Q: Which surface of the target does this antibody Fv cover?

A: A largely hydrophobic patch formed by a strand, a helix and neighbouring loops of a DUF2922 domain-containing protein from Clostridium.

Q: Here are the sequences, numbered sequentially along each chain.

Target: MESKVLVMTFKNEQGKKVNVRLGNVKEGLTDAQVANAMDVVLSSNILLTTGGDIAAKEDAQIVTTNTSPFTVK

Starting Fv: VH: QVQLVQSGAEVKKPGSSVKVSCKASGGIFSRQSISWVRQAPGQGLEWMGGILILLGSANYAQKFQGRVTITADESTSTAYMELSSLRSEDTAVYYCARLGGSDDKPSLYFYGGLSIWGQGTTVTVSS VL: QSALTQPASVSASPGQSITISCTGTSSDVGNLNHASWYQQHPGKAPKLLIFDVSKRPSGVSHRFSGSKSGNTASLTISGLQAEDEADYYCSSLAGFNTLVFGTGTKVTVL

Backbone model:
Amino acid sequence: MESKVLVMTFKNEQGKKVNVRLGNVKEGLTDAQVANAMDVVLSSNILLTTGGDIAAKEDAQIVTTNTSPFTVK
Amino acid sequence: QVQLVQSGAEVKKPGSSVKVSCKASGGIFSRQSISWVRQAPGQGLEWMGGILILLGSANYAQKFQGRVTITADESTSTAYMELSSLRSEDTAVYYCARLGGSDDKPSLYFYGGLSIWGQGTTVTVSS
Amino acid sequence: QSALTQPASVSASPGQSITISCTGTSSDVGNLNHASWYQQHPGKAPKLLIFDVSKRPSGVSHRFSGSKSGNTASLTISGLQAEDEADYYCSSLAGFNTLVFGTGTKVTVL
Repeated sequence: MESKVLVMTFKNEQGKKVNVRLGNVKEGLTDAQVANAMDVVLSSNILLTTGGDIAAKEDAQIVTTNTSPFTVK
Repeated sequence: QVQLVQSGAEVKKPGSSVKVSCKASGGIFSRQSISWVRQAPGQGLEWMGGILILLGSANYAQKFQGRVTITADESTSTAYMELSSLRSEDTAVYYCARLGGSDDKPSLYFYGGLSIWGQGTTVTVSS
Repeated sequence: QSALTQPASVSASPGQSITISCTGTSSDVGNLNHASWYQQHPGKAPKLLIFDVSKRPSGVSHRFSGSKSGNTASLTISGLQAEDEADYYCSSLAGFNTLVFGTGTKVTVL
């Protein structure tokens, strides 16, 4: 089973990295869609971090996990 | 302006699954988020999960993790909630709902005010 | 898994004011910055009254107001009217991008 997690990395007001992970994202996300999503996170001010509000976009990537189960019964 | 119309009532046996649909009209579907909320008879509201349609990303309440699957079909502007391994306690009205406001920007969260609700879908689980 | 605690019922006479509390029990529900309140009449879908602690959607009466202090959000209904007899639910964050609803409060107009 394959899963795709979008990892969006920001910096807070103290310069610490903050990761936001969105699971089960669809195929074919564009740079524009991801950048737009990150801009919404920035403008929403919904994350409470120890270093203050989210202040800047840093990075984004897809992390793909494949699970290959064994039959062990 | 945005309207959510759900599929009809279902009667199910324990151990089966149910898939409820929620068709959105109005607005820009790909920019919406759809939440699913259920209410057992005489009980309170219970958030099950939701989907961020732009990214296809679904989040689930811990209680339903592993039994619920929330999806969306952009070609039909329809969100779906499927609940598996049904039990009698899953007898409830199931609502889809979304945040108010315009679709000028994608929705990336499920809180901040669910102002648009579907009519509800009654699911009855009995032997 | 955390729930928001509300009183089970509140009653008052027409014209009076009531306040319904909504208290979080953990850090995942202690952030009530996006608390919302819903009214539900029997057999109907919930109706949004308050979002983001204190904001009213267009068309909601000014008799409904919201506030928070610490880990408790409050809904105040002033000038109580017969049609205010309903169930009321709060909701808030349960973590990043998840929700939880409160236990619900039945308001009776005497």

What is the evidence?

A: All structures and binding outcomes are computed predictions, not laboratory measurements. Each mutant is built on and compared with the best design so far, the reference. Residues without a heavy-chain or light-chain label are the target's.

Q: Do heavy-chain Pro106→Lys and Tyr109→Val hurt or help binding?

A: Neither, by prediction. Heavy-chain Lys106 loses proline's packing against Asn36 and Val40, while heavy-chain Val109 meets Ser43 instead of Ile46. The antibody shifts, and new backbone hydrogen bonds to Lys26 and Ser44 may compensate.

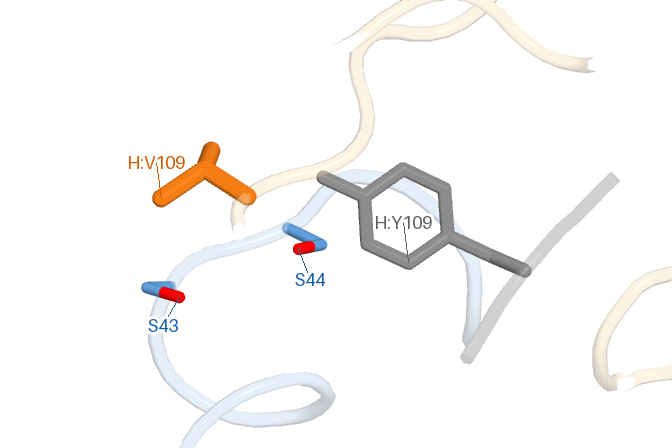
Heavy-chain Tyr109→Val near Ser43 and Ser44, with the old side chain gray, the new orange and the target blue. Here and below, any dashes link polar atoms that lie close in one sampled model; some don't hold up in repeat predictions, and the text doesn't count them.

Q: With heavy-chain Leu54→Arg and Ala58→Asn, is the complex more or less stable?

A: Far less stable, as modelled. The leucine lies against Gln33, and the alanine grazes Gly23 and Asn24. The mutant cannot be placed reliably, so the cause is unclear.

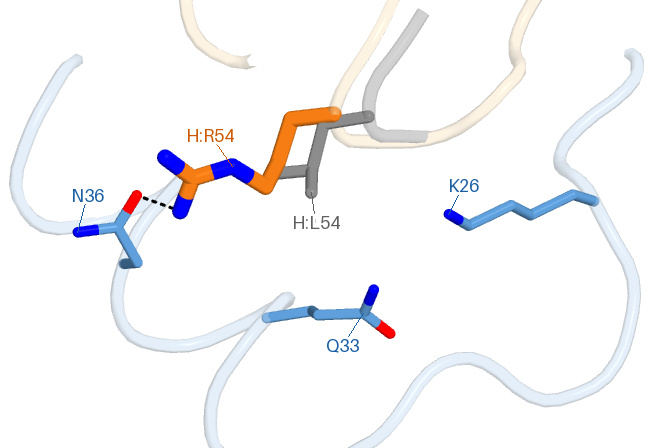
Heavy-chain Leu54→Arg near Lys26, Gln33 and Asn36.

Q: True or false: heavy-chain Leu55→Glu, Leu108→Val and Tyr109→His weaken binding.

A: True, predicted binding is far weaker. The original residues cover Leu29, Ala37, Val40 and Ile46. No dependable arrangement emerges; burying glutamate's charge among nonpolar residues is one plausible cost.

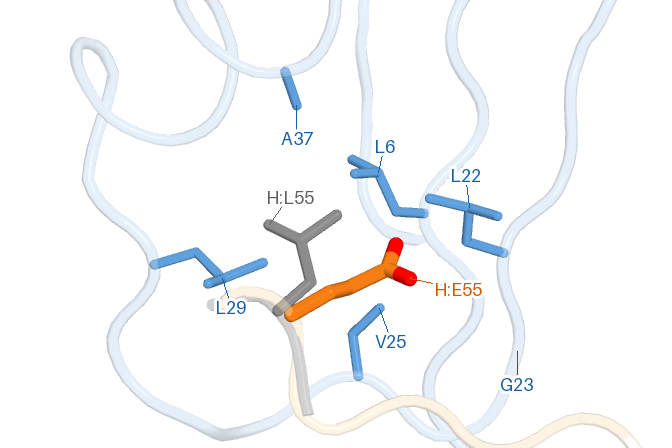
Heavy-chain Leu55→Glu, overlaid on the reference pose near Leu29 and Ala37.

Q: Does the mutant with heavy-chain Leu55→Thr and Gly56→Ala outperform the reference?

A: No, it is predicted to do far worse, and its placement is uncertain. Threonine may cover Leu29 and Ala37 less well than leucine, or alanine may crowd the loop around Val25.

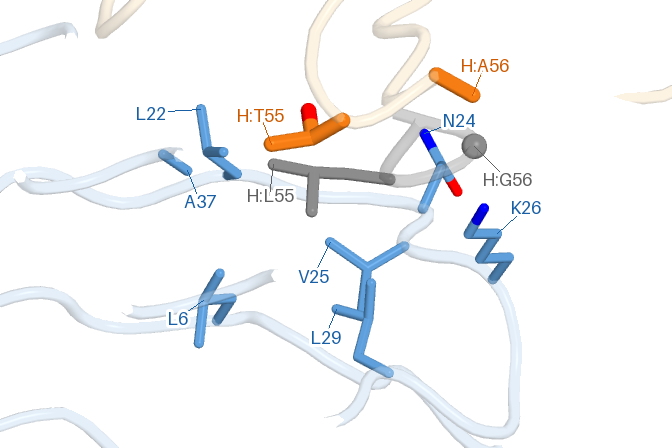
Heavy-chain Leu55→Thr and Gly56→Ala near Val25, Leu29 and Ala37.

Q: Do heavy-chain Leu54→Gly, Leu55→Tyr and Tyr109→Phe help or hurt?

A: They help predicted binding, and this becomes the reference. Heavy-chain Tyr55 keeps leucine's contacts, adds packing against Leu22 and Gln33, and hydrogen-bonds to the Gln33 backbone. A ring with a polar tip seems to suit this site. The glycine's backbone also bonds to Gln33, while the phenylalanine loses hold of Ile46. No change can be credited alone.

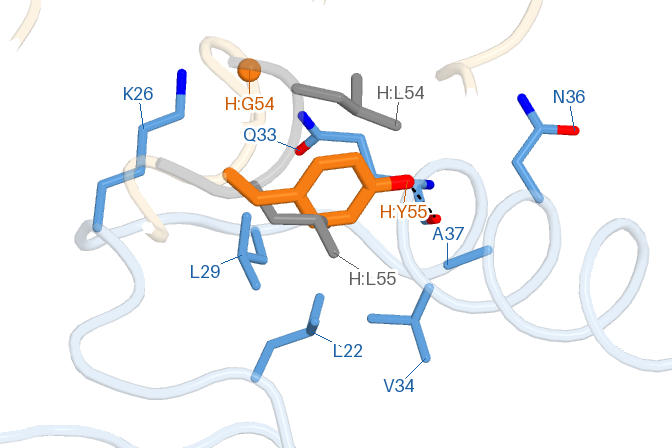
Heavy-chain Leu55→Tyr and Leu54→Gly near Leu22, Leu29 and Gln33.

Q: Do heavy-chain Tyr55→Lys and light-chain Phe96→Leu make the complex more or less stable?

A: Much less stable in the prediction, with no trustworthy pose. Both rings cover hydrophobic surface, the tyrosine around Leu29 and the phenylalanine around Val20 and Leu47, so lost packing is a likely reason.

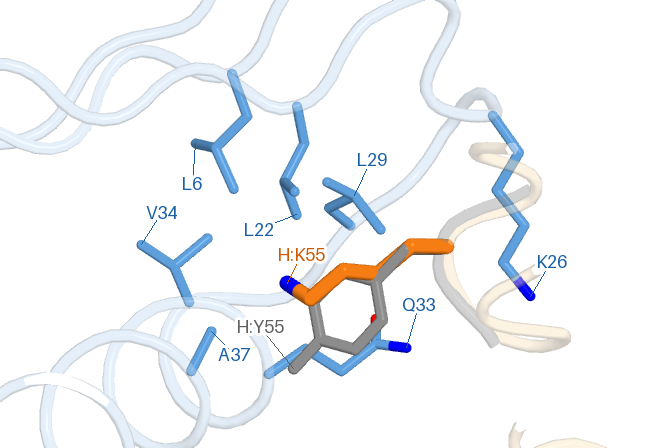
Heavy-chain Tyr55→Lys, overlaid on the reference pose near Leu29, Gln33 and Ala37.

Q: True or false: heavy-chain Ser107→Gln with light-chain Asn97→Gln makes a weaker binder.

A: False, it is predicted to be stronger, and both changes carry forward. Before and after, the heavy-chain position has no lasting contact and the light-chain one only brushes Leu22. Heavy-chain Pro106 gains packing against Val40 while some Ser44 contacts disappear, which leaves the improvement largely unexplained.

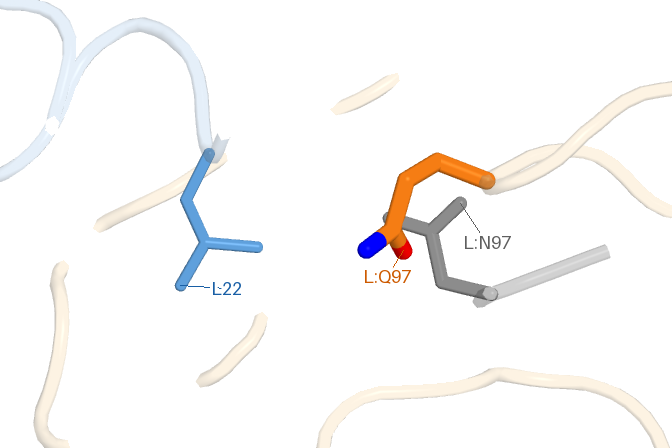
Light-chain Asn97→Gln beside Leu22.

Q: Does heavy-chain Ile28→Thr with light-chain Gly30→Arg and Leu93→Ile beat the reference?

A: No, computed performance is on par, so the reference stays. None of the new residues holds the target steadily. Light-chain Ile93 gives up Ile46, while light-chain Asn31 picks up Leu48, perhaps an even trade.

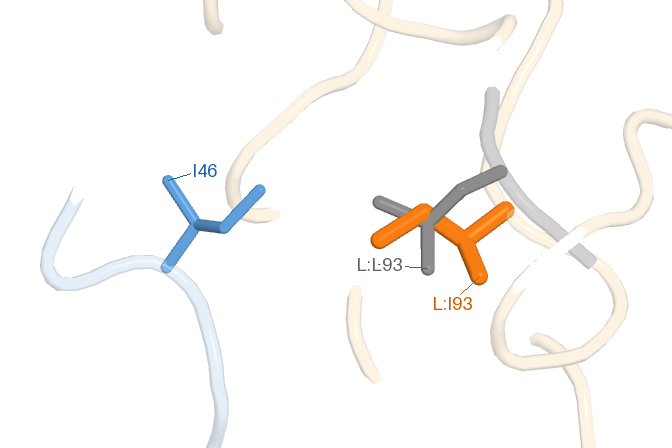
Light-chain Leu93→Ile beside Ile46.

Q: Does heavy-chain Ala58→Thr with light-chain Gly30→Arg and Leu93→Ile hurt or help?

A: Neither, as modelled. The threonine gains a hydrogen bond to Asn24, but the isoleucine loosens contact with Ile46 and the arginine only skims Leu48.

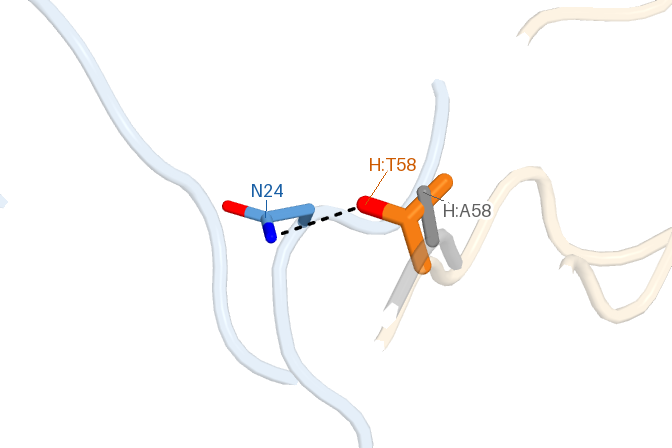
Heavy-chain Ala58→Thr beside Asn24.

Q: With heavy-chain Leu52→Ile and Tyr55→Ile, does the complex gain or lose stability?

A: It is expected to lose a great deal. Heavy-chain Ile55 keeps Lys26 and Leu29 but loses Leu22, Gln33 and Ala37, and heavy-chain Ile52 scarcely reaches Leu22. Isoleucine probably cannot fill the ring's space.

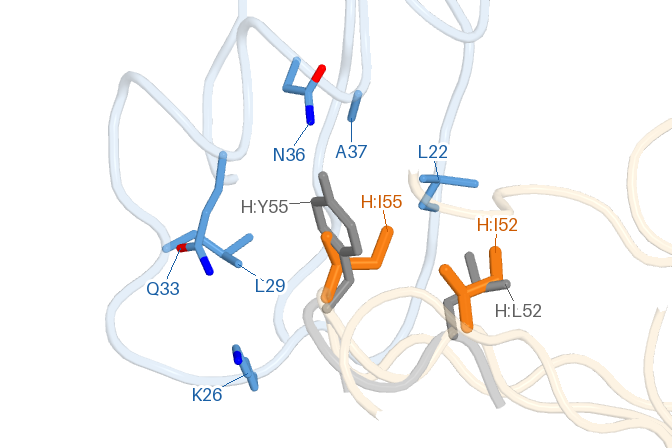
Heavy-chain Tyr55→Ile and Leu52→Ile near Leu22, Leu29 and Gln33.

Q: True or false: heavy-chain Tyr55→Leu, Leu108→Ile and Phe109→Thr weaken binding.

A: True, predicted binding falls steeply. In the reference, the tyrosine bonds to Gln33, the leucine covers Ala37 and Val40, and the phenylalanine now rests on Ser44 and Ile46. The mutant has no reliable placement, and the blame cannot be divided.

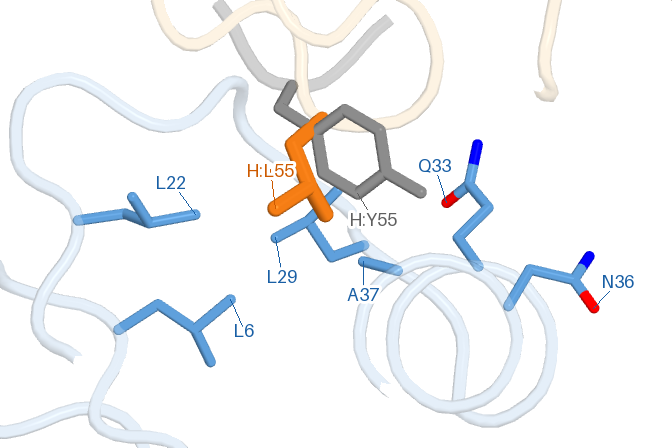
Heavy-chain Tyr55→Leu near Leu29, Gln33 and Ala37.

Q: Is it correct that the mutant with heavy-chain Phe109→Leu and Tyr111→Asn outperforms the reference?

A: No, the two are predicted to be level. Both positions release Ile46, but the asparagine meets Val40 and light-chain His34 reaches Ile46. These rings appear replaceable.

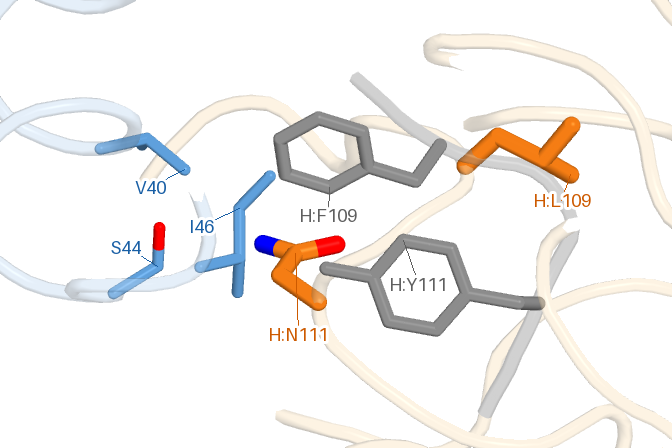
Heavy-chain Phe109→Leu and Tyr111→Asn near Val40, Ser44 and Ile46.

Q: Do heavy-chain Gly54→Leu, Tyr55→Leu and Tyr111→His help or hurt?

A: They hurt predicted binding badly. The restored leucines keep their backbone bonds to Lys26, but the hydrogen bonds to Gln33 vanish. Histidine still lies against Ile46, so the leucine pair is the likelier cause.

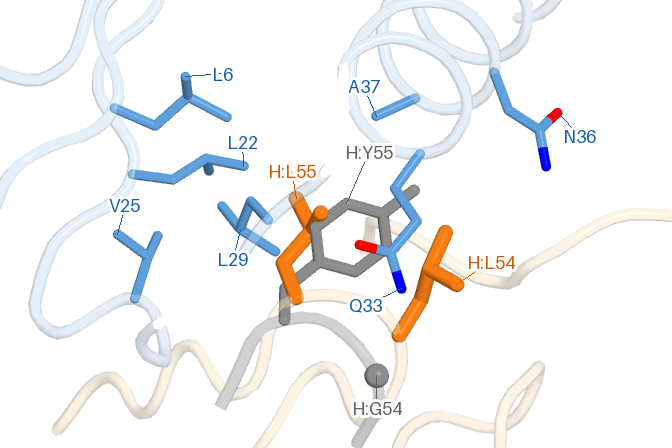
Heavy-chain Tyr55→Leu and Gly54→Leu near Leu22, Leu29 and Gln33.

Q: Is the complex more or less stable with heavy-chain Arg31→Asn and Ala58→Thr plus light-chain Asn31→Tyr?

A: More stable by prediction, making this the reference. Light-chain Tyr31 lies against Leu48 and hydrogen-bonds to its backbone, where asparagine has no lasting contact. Heavy-chain Thr58 bonds through its backbone to Asn24, and heavy-chain position 31 stays disengaged. The threonine brings no gain in an earlier combination, which points toward the tyrosine without isolating it.

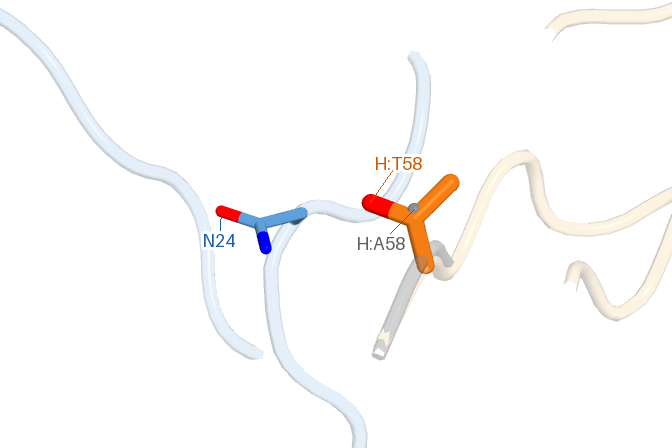
Heavy-chain Ala58→Thr beside Asn24.

Q: True or false: heavy-chain Ser33→Ala and Tyr111→His with light-chain Gly30→Arg weaken binding.

A: False; computed binding barely shifts, and the reference stays. Unlike glycine, the arginine forms a salt bridge with Asp53, bonds to the Leu47 backbone and touches Leu48. The histidine settles against Ile46, and the alanine makes no lasting contact. Light-chain Leu32 loses Leu47, but why so many additions yield nothing is unclear.

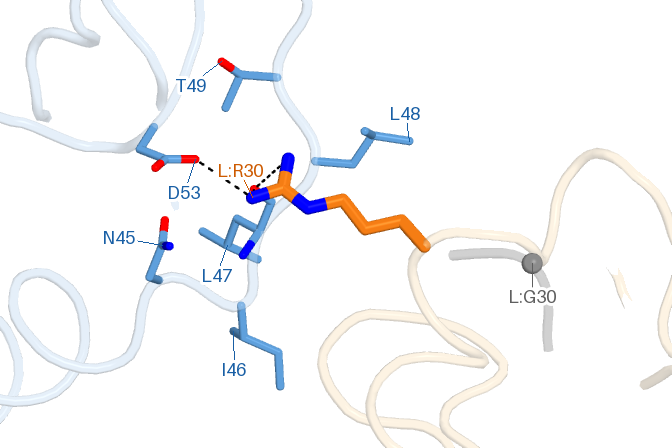
Light-chain Gly30→Arg near Leu47, Leu48 and Asp53, with the reference overlaid on the new pose.

Q: Does heavy-chain Gly56→Tyr with light-chain Leu32→Trp outperform the reference?

A: No, it is predicted to fall far short. The tyrosine gains packing against Lys26, but tryptophan keeps only Leu47 where leucine spans Ile46, Leu47 and Leu48. Either ring may be too bulky.

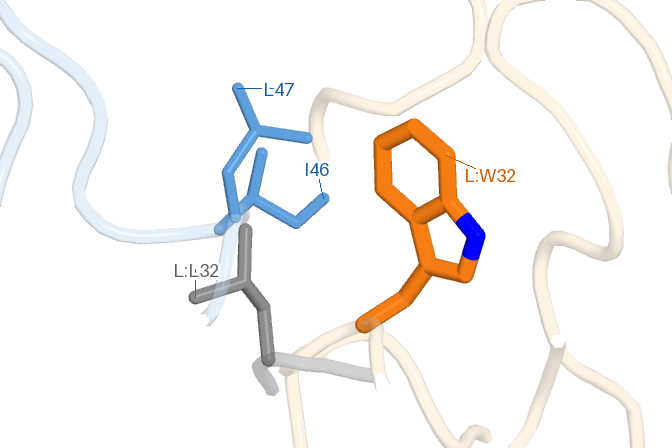
Light-chain Leu32→Trp near Ile46 and Leu47, with the reference overlaid on the new pose.

Q: Which design is best overall?

A: The one carrying heavy-chain Arg31→Asn, Leu54→Gly, Leu55→Tyr, Ala58→Thr, Ser107→Gln and Tyr109→Phe, with light-chain Asn31→Tyr and Asn97→Gln. It is predicted to bind far better than the start, with moderate confidence in its interface.

Its sequence: VH: QVQLVQSGAEVKKPGSSVKVSCKASGGIFSNQSISWVRQAPGQGLEWMGGILIGYGSTNYAQKFQGRVTITADESTSTAYMELSSLRSEDTAVYYCARLGGSDDKPQLFFYGGLSIWGQGTTVTVSS VL: QSALTQPASVSASPGQSITISCTGTSSDVGYLNHASWYQQHPGKAPKLLIFDVSKRPSGVSHRFSGSKSGNTASLTISGLQAEDEADYYCSSLAGFQTLVFGTGTKVTVL

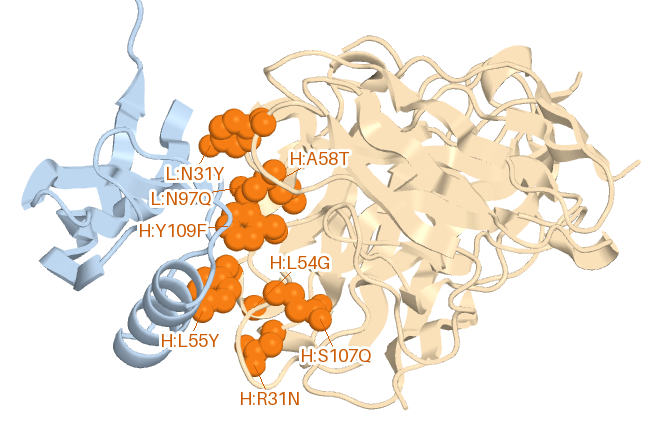
The final complex, with the target pale blue, the binder pale orange and side chains that differ from the start as orange spheres.

Q: What does this target want from a binder?

A: The predictions favor heavy-chain Tyr55 beside heavy-chain Gly54, covering Leu29 and Ala37 and hydrogen-bonding to Lys26 and Gln33. Small polar heavy-chain Ser57 and Thr58 bond to Gly23 and Asn24, and acidic heavy-chain Glu74 pairs with Lys26. They also favor hydrophobic cover: heavy-chain Leu108 on Leu22 and Val40, light-chain Phe96 on Val20 and Leu47, and light-chain Tyr31 and Leu32 around Leu48. Heavy-chain positions 109 and 111 seem more forgiving.

They disfavor charged or smaller side chains at heavy-chain 55, and larger ones in place of heavy-chain Gly54 or Gly56. Every mutant combines changes, so these single-position preferences remain inferences.